User: A lone tyrosine sits on a strand of ThiS, the thiamine biosynthesis protein from Thermofilum sp., at the site covered by a 76-residue minibinder. How do the two proteins meet?

Target: MTLIKVHVNVFGRERRTVEVKKGSRIIDVLEKLSLNPVEIVVAKNGEVVPEDDFVSDGDRLDLYSVVSGG

Starting binder: MSPEDRRLYREFARIAGNNLFAFRGNMRMARSPRARRRVRELYHRALLELGAQFGDELPPAARRLLPKILAIIANA

Predicted starting complex, target first:
């Protein structure tokens, strides 16, 4: 089993490194963070991508919340 | 997603994403509630116009993306 590391900037507030199996998708990374893809826009390495896109080792995800913060 | 739909999504998402990033930058520069409202209105309209330009050609993924970006703009 090959694990890859994905670097996630969670709504500009927290940087996390998430380990997932090679061949995983963005939705798998979000699940590990207990985040709902319906409420999020994801940029992978600066490019807005759909949540079913694949991730690779070292990818950087920036997450943008649909839900307003208080 | 078909190859054609993926190409259309990439085109739409690139433009929509650039608008989102510009919106966020302009919101950081807005110094009053009135200025912030005008930035929201400008980019909300721009995104609606973008969606209209693609019309019926919007693939399902783009149809899901557009409302998300509009909501980010409206709720900022």
């Amino acid at each position: 089993m090959t694990l890859i590391k994905v670097h996630v900037n969670v709504f500009g507030r927290e940087r996390r490194t998430v380990e997932v199996k090679k061949g995983s998708r963005i939705i798998d990374v979000l699940e590990k963070l207990s985040l709902n893809p319906v409420e999020i826009v994801v940029a992978k390495n600066g490019e807005v991508v759909p949540e079913d896109d694949f991730v690779s080792d070292g990818d950087r995800l920036d997450l943008y919340s649909v839900v307003s913060g208080g | 997603m078909s190859p054609e739909d993926r190409r259309l999504y990439r085109e739409f998402a690139r433009i929509a994403g650039n608008n989102l990033f510009a919106f966020r930058g302009n919101m950081r520069m807005a110094r009053s509630p009135r200025a912030r409202r005008r930035v929201r209105e400008l980019y909300h309209r721009a995104l609606l116009e973008l969606g209209a330009q693609f019309g019926d050609e919007l693939p399902p993924a783009a149809r899901r993306l557009l409302p998300k970006i509009l909501a980010i703009i409206a709720n900022a």

Reply: That is the target's Tyr64. Beside it lies a nonpolar surface formed by Val41, Val48, Val49 and Pro50, with acidic loop residues nearby. The binder covers this site with its first and third helices. Every structure and outcome here is computed, with no binding measurements behind it. Mutations are always in the binder, and each variant is compared with the reference, the best design so far.

User: What happens with Ala13Ser and Leu20Ile?

Reply: Predicted affinity decreases sharply. In the reference, Ala13 rests on the target's Val48, while Leu20 only grazes its Val41 and Tyr64. The variant has no reliable placement, so its contacts are unknown. A hydroxyl may suit the valine poorly, or isoleucine may strain the first helix; the pair cannot be separated.

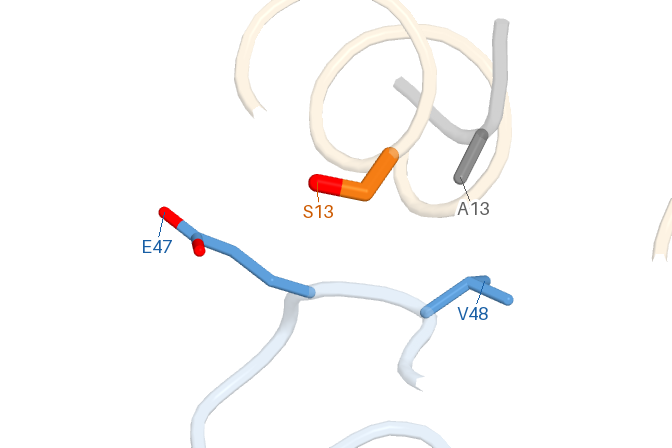
Ala13Ser near target Glu47 and Val48, with the old side chain gray, the new one orange and target residues blue. Only one of the repeated predictions is pictured each time, with dashes for its possible hydrogen bonds; the text goes by what most predictions agree on, which may be fewer bonds.

User: And Leu20Arg with Ala61Val?

Reply: This variant ranks far worse, and its docking is uncertain. Both original residues lie at the fringe, with Ala61 of the third helix just brushing the target's Pro50. Charge near a nonpolar patch or extra bulk beside the proline could be responsible.

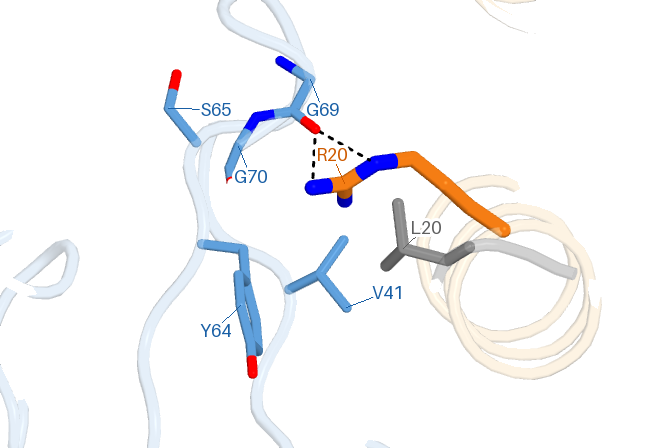
Leu20Arg with target Val41, Tyr64, Ser65, Gly69 and Gly70.

User: How do Arg10Asn and Lys68Asn fare?

Reply: The predicted effect is strongly negative, with no dependable complex. Arg10 only skims the target's Glu47. Lys68, however, hydrogen-bonds to the target backbone at Pro37 and Ile40, lies against Val38, Val41 and Val66, and forms a salt bridge with Glu51. Asparagine lacks that reach and charge, making position 68 the likelier cause, though it is not isolated.

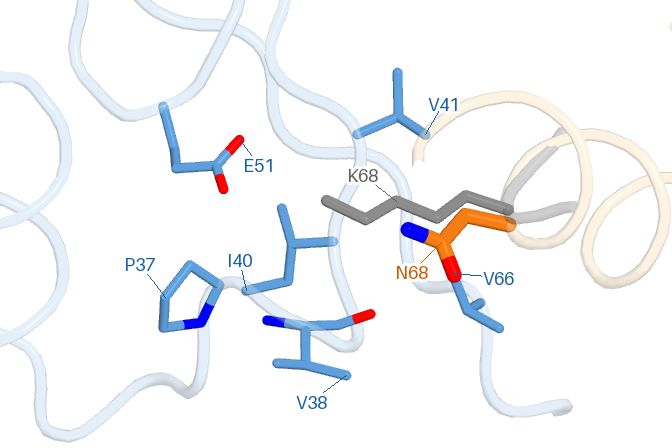
Lys68Asn, overlaid on the earlier pose, with target Pro37, Val38, Ile40, Val41, Glu51 and Val66.

User: What about Gly17Ile?

Reply: It is expected to hurt badly. Gly17, on the first helix, makes glancing contact with the target's Val48, and with isoleucine the binder finds no convincing position. The helix probably passes too close to the target for a branched side chain.

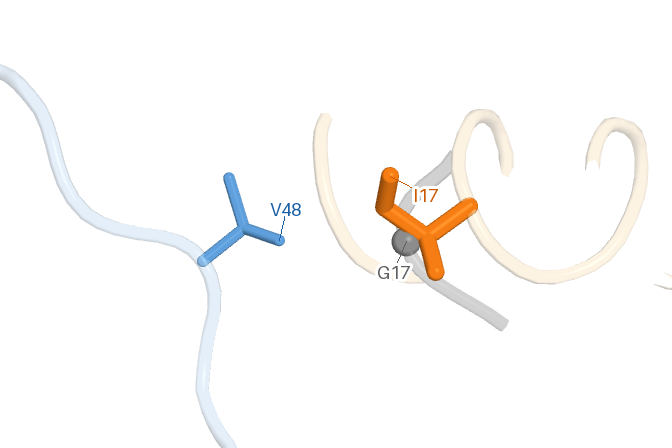
Gly17Ile beside target Val48.

User: What do Lys68Phe and Ile72Glu do?

Reply: Together they are far inferior by the score, and no trustworthy pose emerges. Phenylalanine cannot donate the lysine's hydrogen bonds. Ile72, one turn along the third helix, nestles among the target's Val41, Tyr64, Ser65 and Val66, where burying a carboxylate would probably be costly.

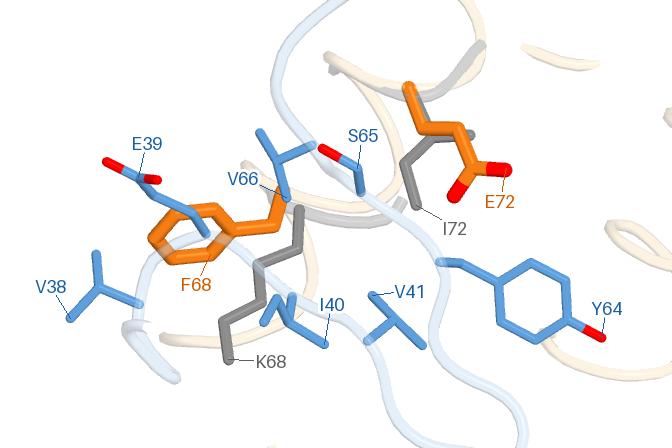
Lys68Phe and Ile72Glu, overlaid on the earlier pose, with target Val38, Glu39, Ile40, Val41, Tyr64, Ser65 and Val66.

User: How about Tyr9Lys with Ile72His?

Reply: Predicted affinity drops steeply, leaving the binding mode unresolved. Tyr9, on the first helix, lays its ring against the target's Val49 and Pro50. Lysine removes that flat surface, while histidine puts a polar ring in the isoleucine's largely nonpolar niche. Either could disrupt packing.

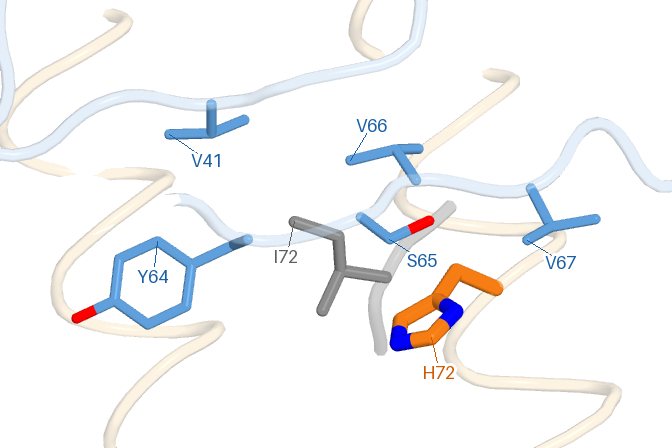
Ile72His with target Val41, Tyr64, Ser65, Val66 and Val67.

User: And Tyr9Arg with Leu65Pro?

Reply: The pair ranks much worse and cannot be placed with confidence. Besides the ring at position 9, it removes Leu65, which covers the target's Val41 and Val48. Proline also lacks the backbone NH that a helix uses, so it may distort the third helix.

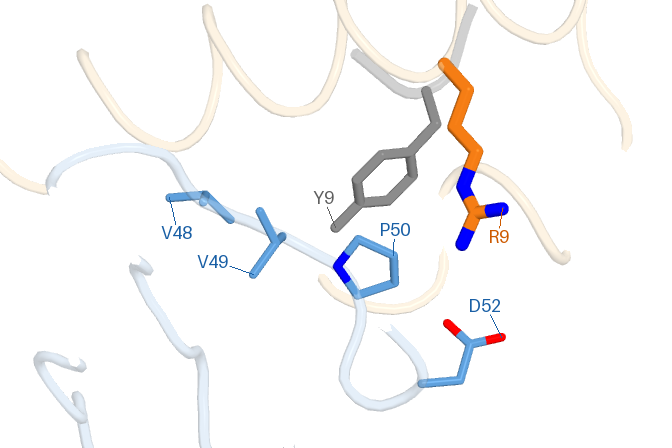
Tyr9Arg, overlaid on the earlier pose, with target Val48, Val49, Pro50 and Asp52.

User: What does Phe21Val do?

Reply: Its predicted effect is large and negative. Phe21, on the first helix, leans against the target's Tyr64, whereas the valine variant has no well-defined docking. Valine is probably too short to replace the contact between the rings.

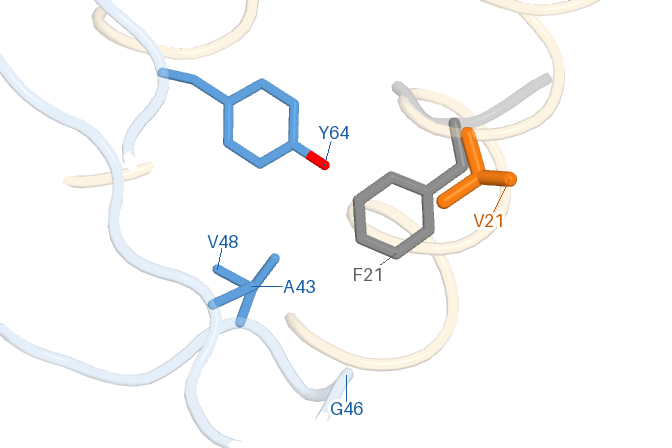
Phe21Val with target Ala43, Gly46, Val48 and Tyr64.

User: And Phe21Leu?

Reply: Leucine ranks worse, though less severely than valine. It only brushes the target's Gly46 and Tyr64, and the binder's Ala13 loses its contact with target Val48. Nonpolar character alone seems insufficient: the size and flat shape of phenylalanine may help seat the whole helix.

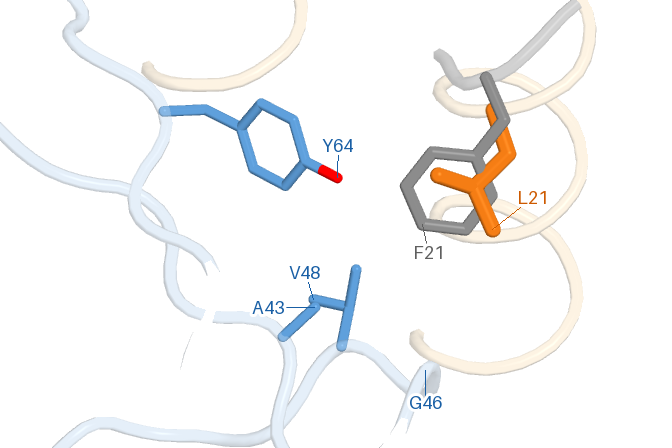
Phe21Leu with target Ala43, Gly46, Val48 and Tyr64.

User: What is the outcome for Ala13Ile?

Reply: It is expected to hurt a great deal. Alanine's methyl group meets the target's Val48, but isoleucine yields no credible arrangement. As at Gly17, one turn away, there appears to be little room for bulk.

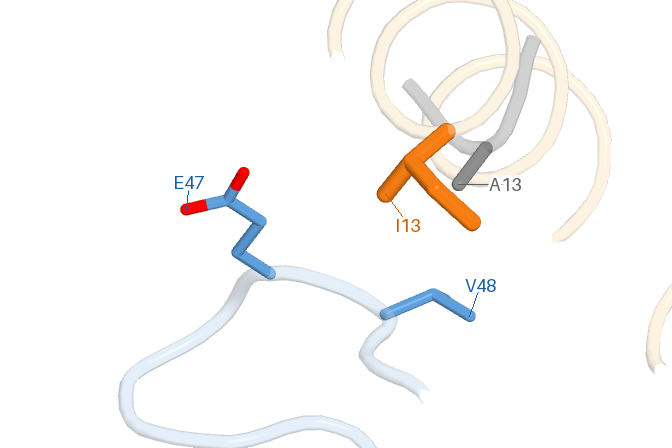
Ala13Ile near target Glu47 and Val48.

User: How does Arg24Tyr compare?

Reply: It is inferior by the score. Both the old and new side chains, on the first helix, lie against the target's Tyr64, so the contacts do not explain the decline.

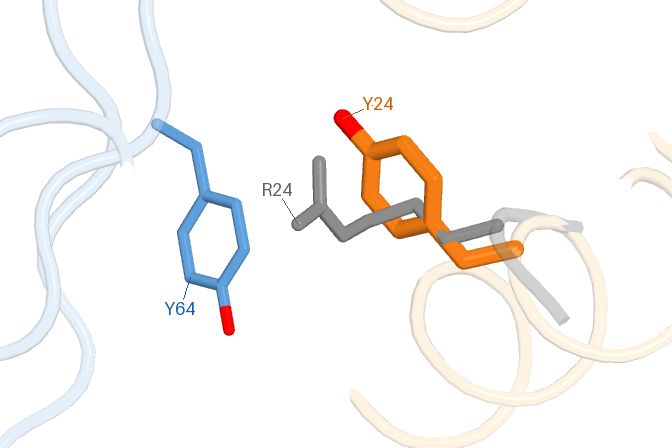
Arg24Tyr beside target Tyr64.

User: What about Tyr9Phe with Arg64Asn?

Reply: Predicted affinity decreases greatly, and the pose becomes uncertain. Phenylalanine retains the ring that faces the target's Val49 and Pro50. Asparagine cannot keep the salt bridge from the binder's Arg64, on the third helix, to target Glu51. That looks the more disruptive change, but this variant alone cannot establish it.

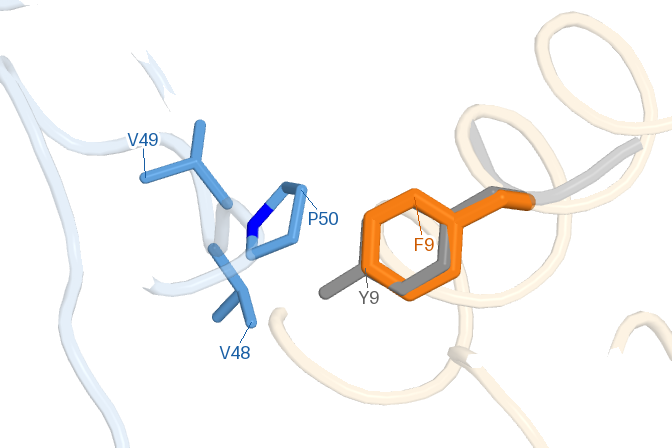
Tyr9Phe, overlaid on the earlier pose, with target Val48, Val49 and Pro50.

User: And Tyr9Phe with Leu42Lys?

Reply: This combination ranks better and replaces the starting design as the reference. Phe9 keeps the contacts with target Val49 and Pro50, so the hydroxyl seems dispensable. Position 42, on the second helix, has no lasting target contact before or after. Neither mutation can take sole credit, but the tolerance of Phe9 points toward Arg64Asn as the previous variant's problem.

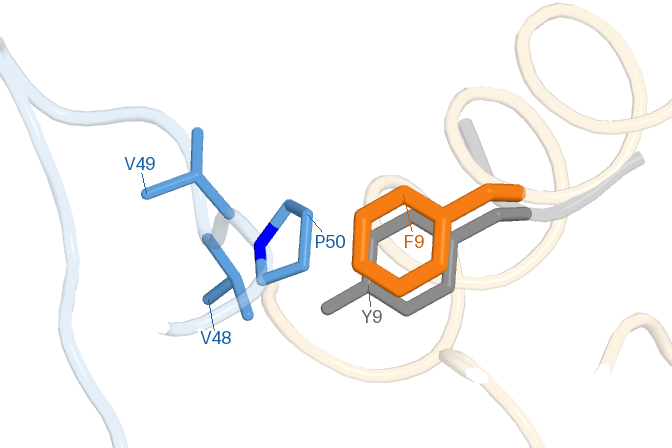
Tyr9Phe with target Val48, Val49 and Pro50.

User: What follows from Phe9Ile and Ile72Trp?

Reply: They are much inferior to the new reference by the score, with no reliable complex. Isoleucine removes the ring from the target's Val49 and Pro50, and tryptophan may be too large for the niche between its Val41 and Tyr64. Both are hydrophobic, which suggests that shape matters too.

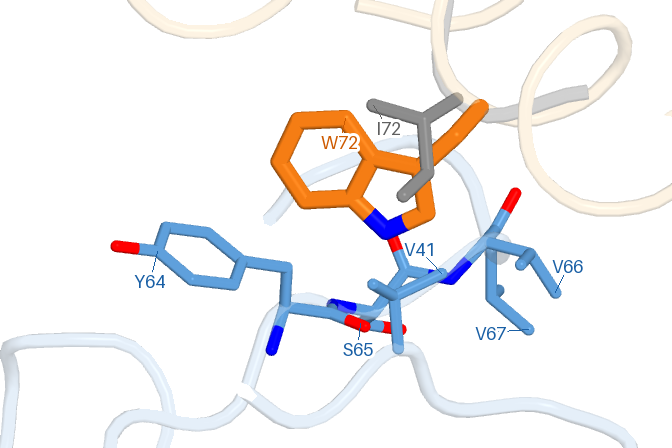
Ile72Trp, overlaid on the earlier pose, with target Val41, Tyr64, Ser65, Val66 and Val67.

User: What does Pro67Glu do?

Reply: Predicted affinity increases, and the mutation is carried forward. Neither residue at position 67 holds a contact with the target, although the binder's Met1 now settles against target Pro50. Removing a proline may make the third helix more regular beside Lys68, an indirect effect that the contacts cannot confirm.

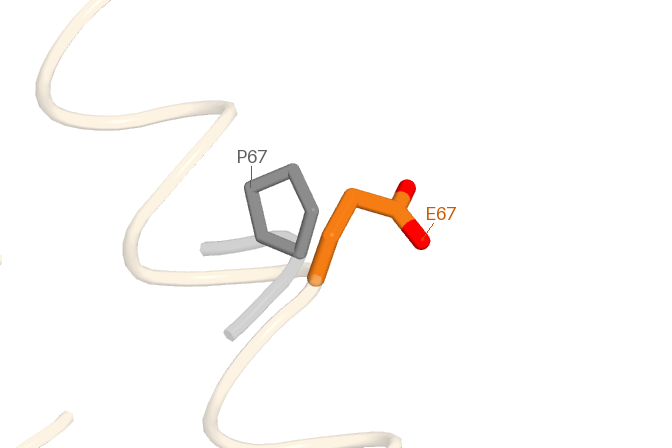
Pro67Glu, with no target residue close enough to be drawn.

User: How do Asn19His and Arg24Leu fare?

Reply: The predicted effect is positive, so both join the reference. Position 19, on the first helix, stays clear of the target, while Leu24 takes over the arginine's contact with target Tyr64. A compact aliphatic group may fit that ring better than arginine or tyrosine does, but His19 could also contribute.

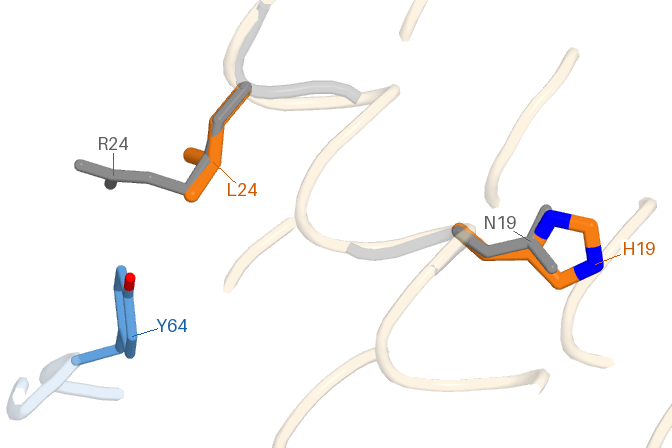
Arg24Leu and Asn19His, with target Tyr64.

User: And Met1Arg?

Reply: It is expected to hurt. Met1, in the binder's terminal loop, touches the target's Pro50, whereas arginine makes no persistent contact. The reference's salt bridges from binder Arg6 to target Asp52 and Asp53 also disappear. Methionine may steady this end of the binder.

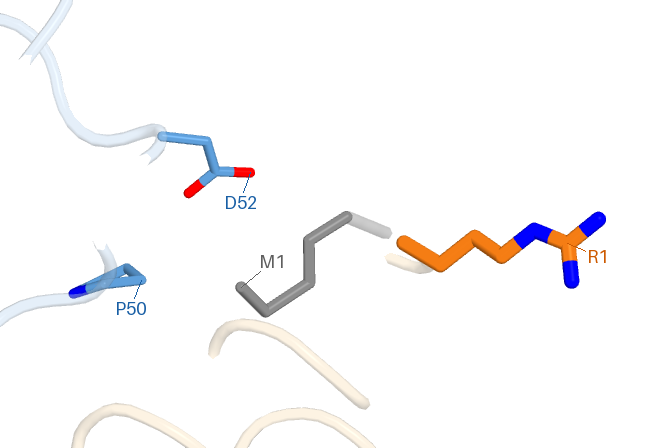
Met1Arg near target Pro50 and Asp52.

User: What about Phe21Arg with Asn75Leu?

Reply: The variant ranks far worse. Arg21 hydrogen-bonds to the target's Gly46 backbone but gives up the contact with Tyr64, which the binder's Leu20 now meets. Asn75, on the third helix, hydrogen-bonds to the backbone of target Val66 and touches Ser68; leucine merely rests on Val66. The binder's Arg6 also loses its salt bridges. The new contacts apparently fail to compensate, though the blame cannot be divided.

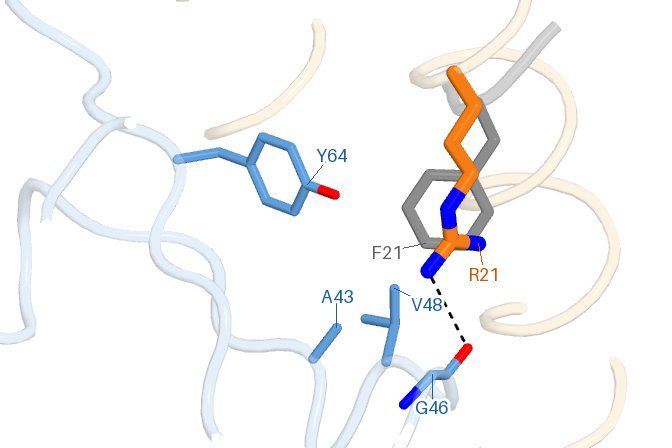
Phe21Arg with target Ala43, Gly46, Val48 and Tyr64.

User: Which design is best overall?

Reply: The one carrying Tyr9Phe, Asn19His, Arg24Leu, Leu42Lys and Pro67Glu. It ranks far better than the start, and its predicted interface is confident.

Final binder: MSPEDRRLFREFARIAGNHLFAFLGNMRMARSPRARRRVREKYHRALLELGAQFGDELPPAARRLLEKILAIIANA

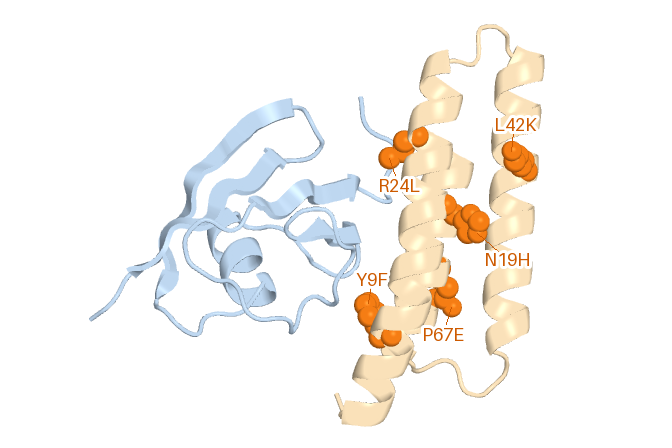
The final complex, with the target pale blue, the binder pale orange and side chains that differ from the start as orange spheres.

User: So what does this target want from a binder?

Reply: The predictions favor closely fitted nonpolar side chains. On the binder's first helix, that means phenylalanine at 21 and leucine at 24 against the target's Tyr64, an aromatic ring at 9 over its Val49 and Pro50, and small residues at 13 and 17 beside its Val48. On the third helix, Leu65 and Ile72 cover the target's valines, while Lys68 and Asn75 hydrogen-bond to its backbone. Support for positions 9, 65, 68, 72 and 75, and for leucine at 24, comes from contacts and paired mutations, so it is less direct.

At the edge, the predictions favor Met1 against the target's Pro50, and the binder's Arg6 and Arg10 pair with target Asp52, Asp53 and Glu47. The starting salt bridges to target Glu51 are absent from the final model, so their importance is uncertain.

The changes to avoid, by these predictions, are bulk at 13 or 17, a smaller residue at 21, tyrosine at 24, and probably polar or oversized groups at 72, loss of the lysine at 68, or proline within the third helix.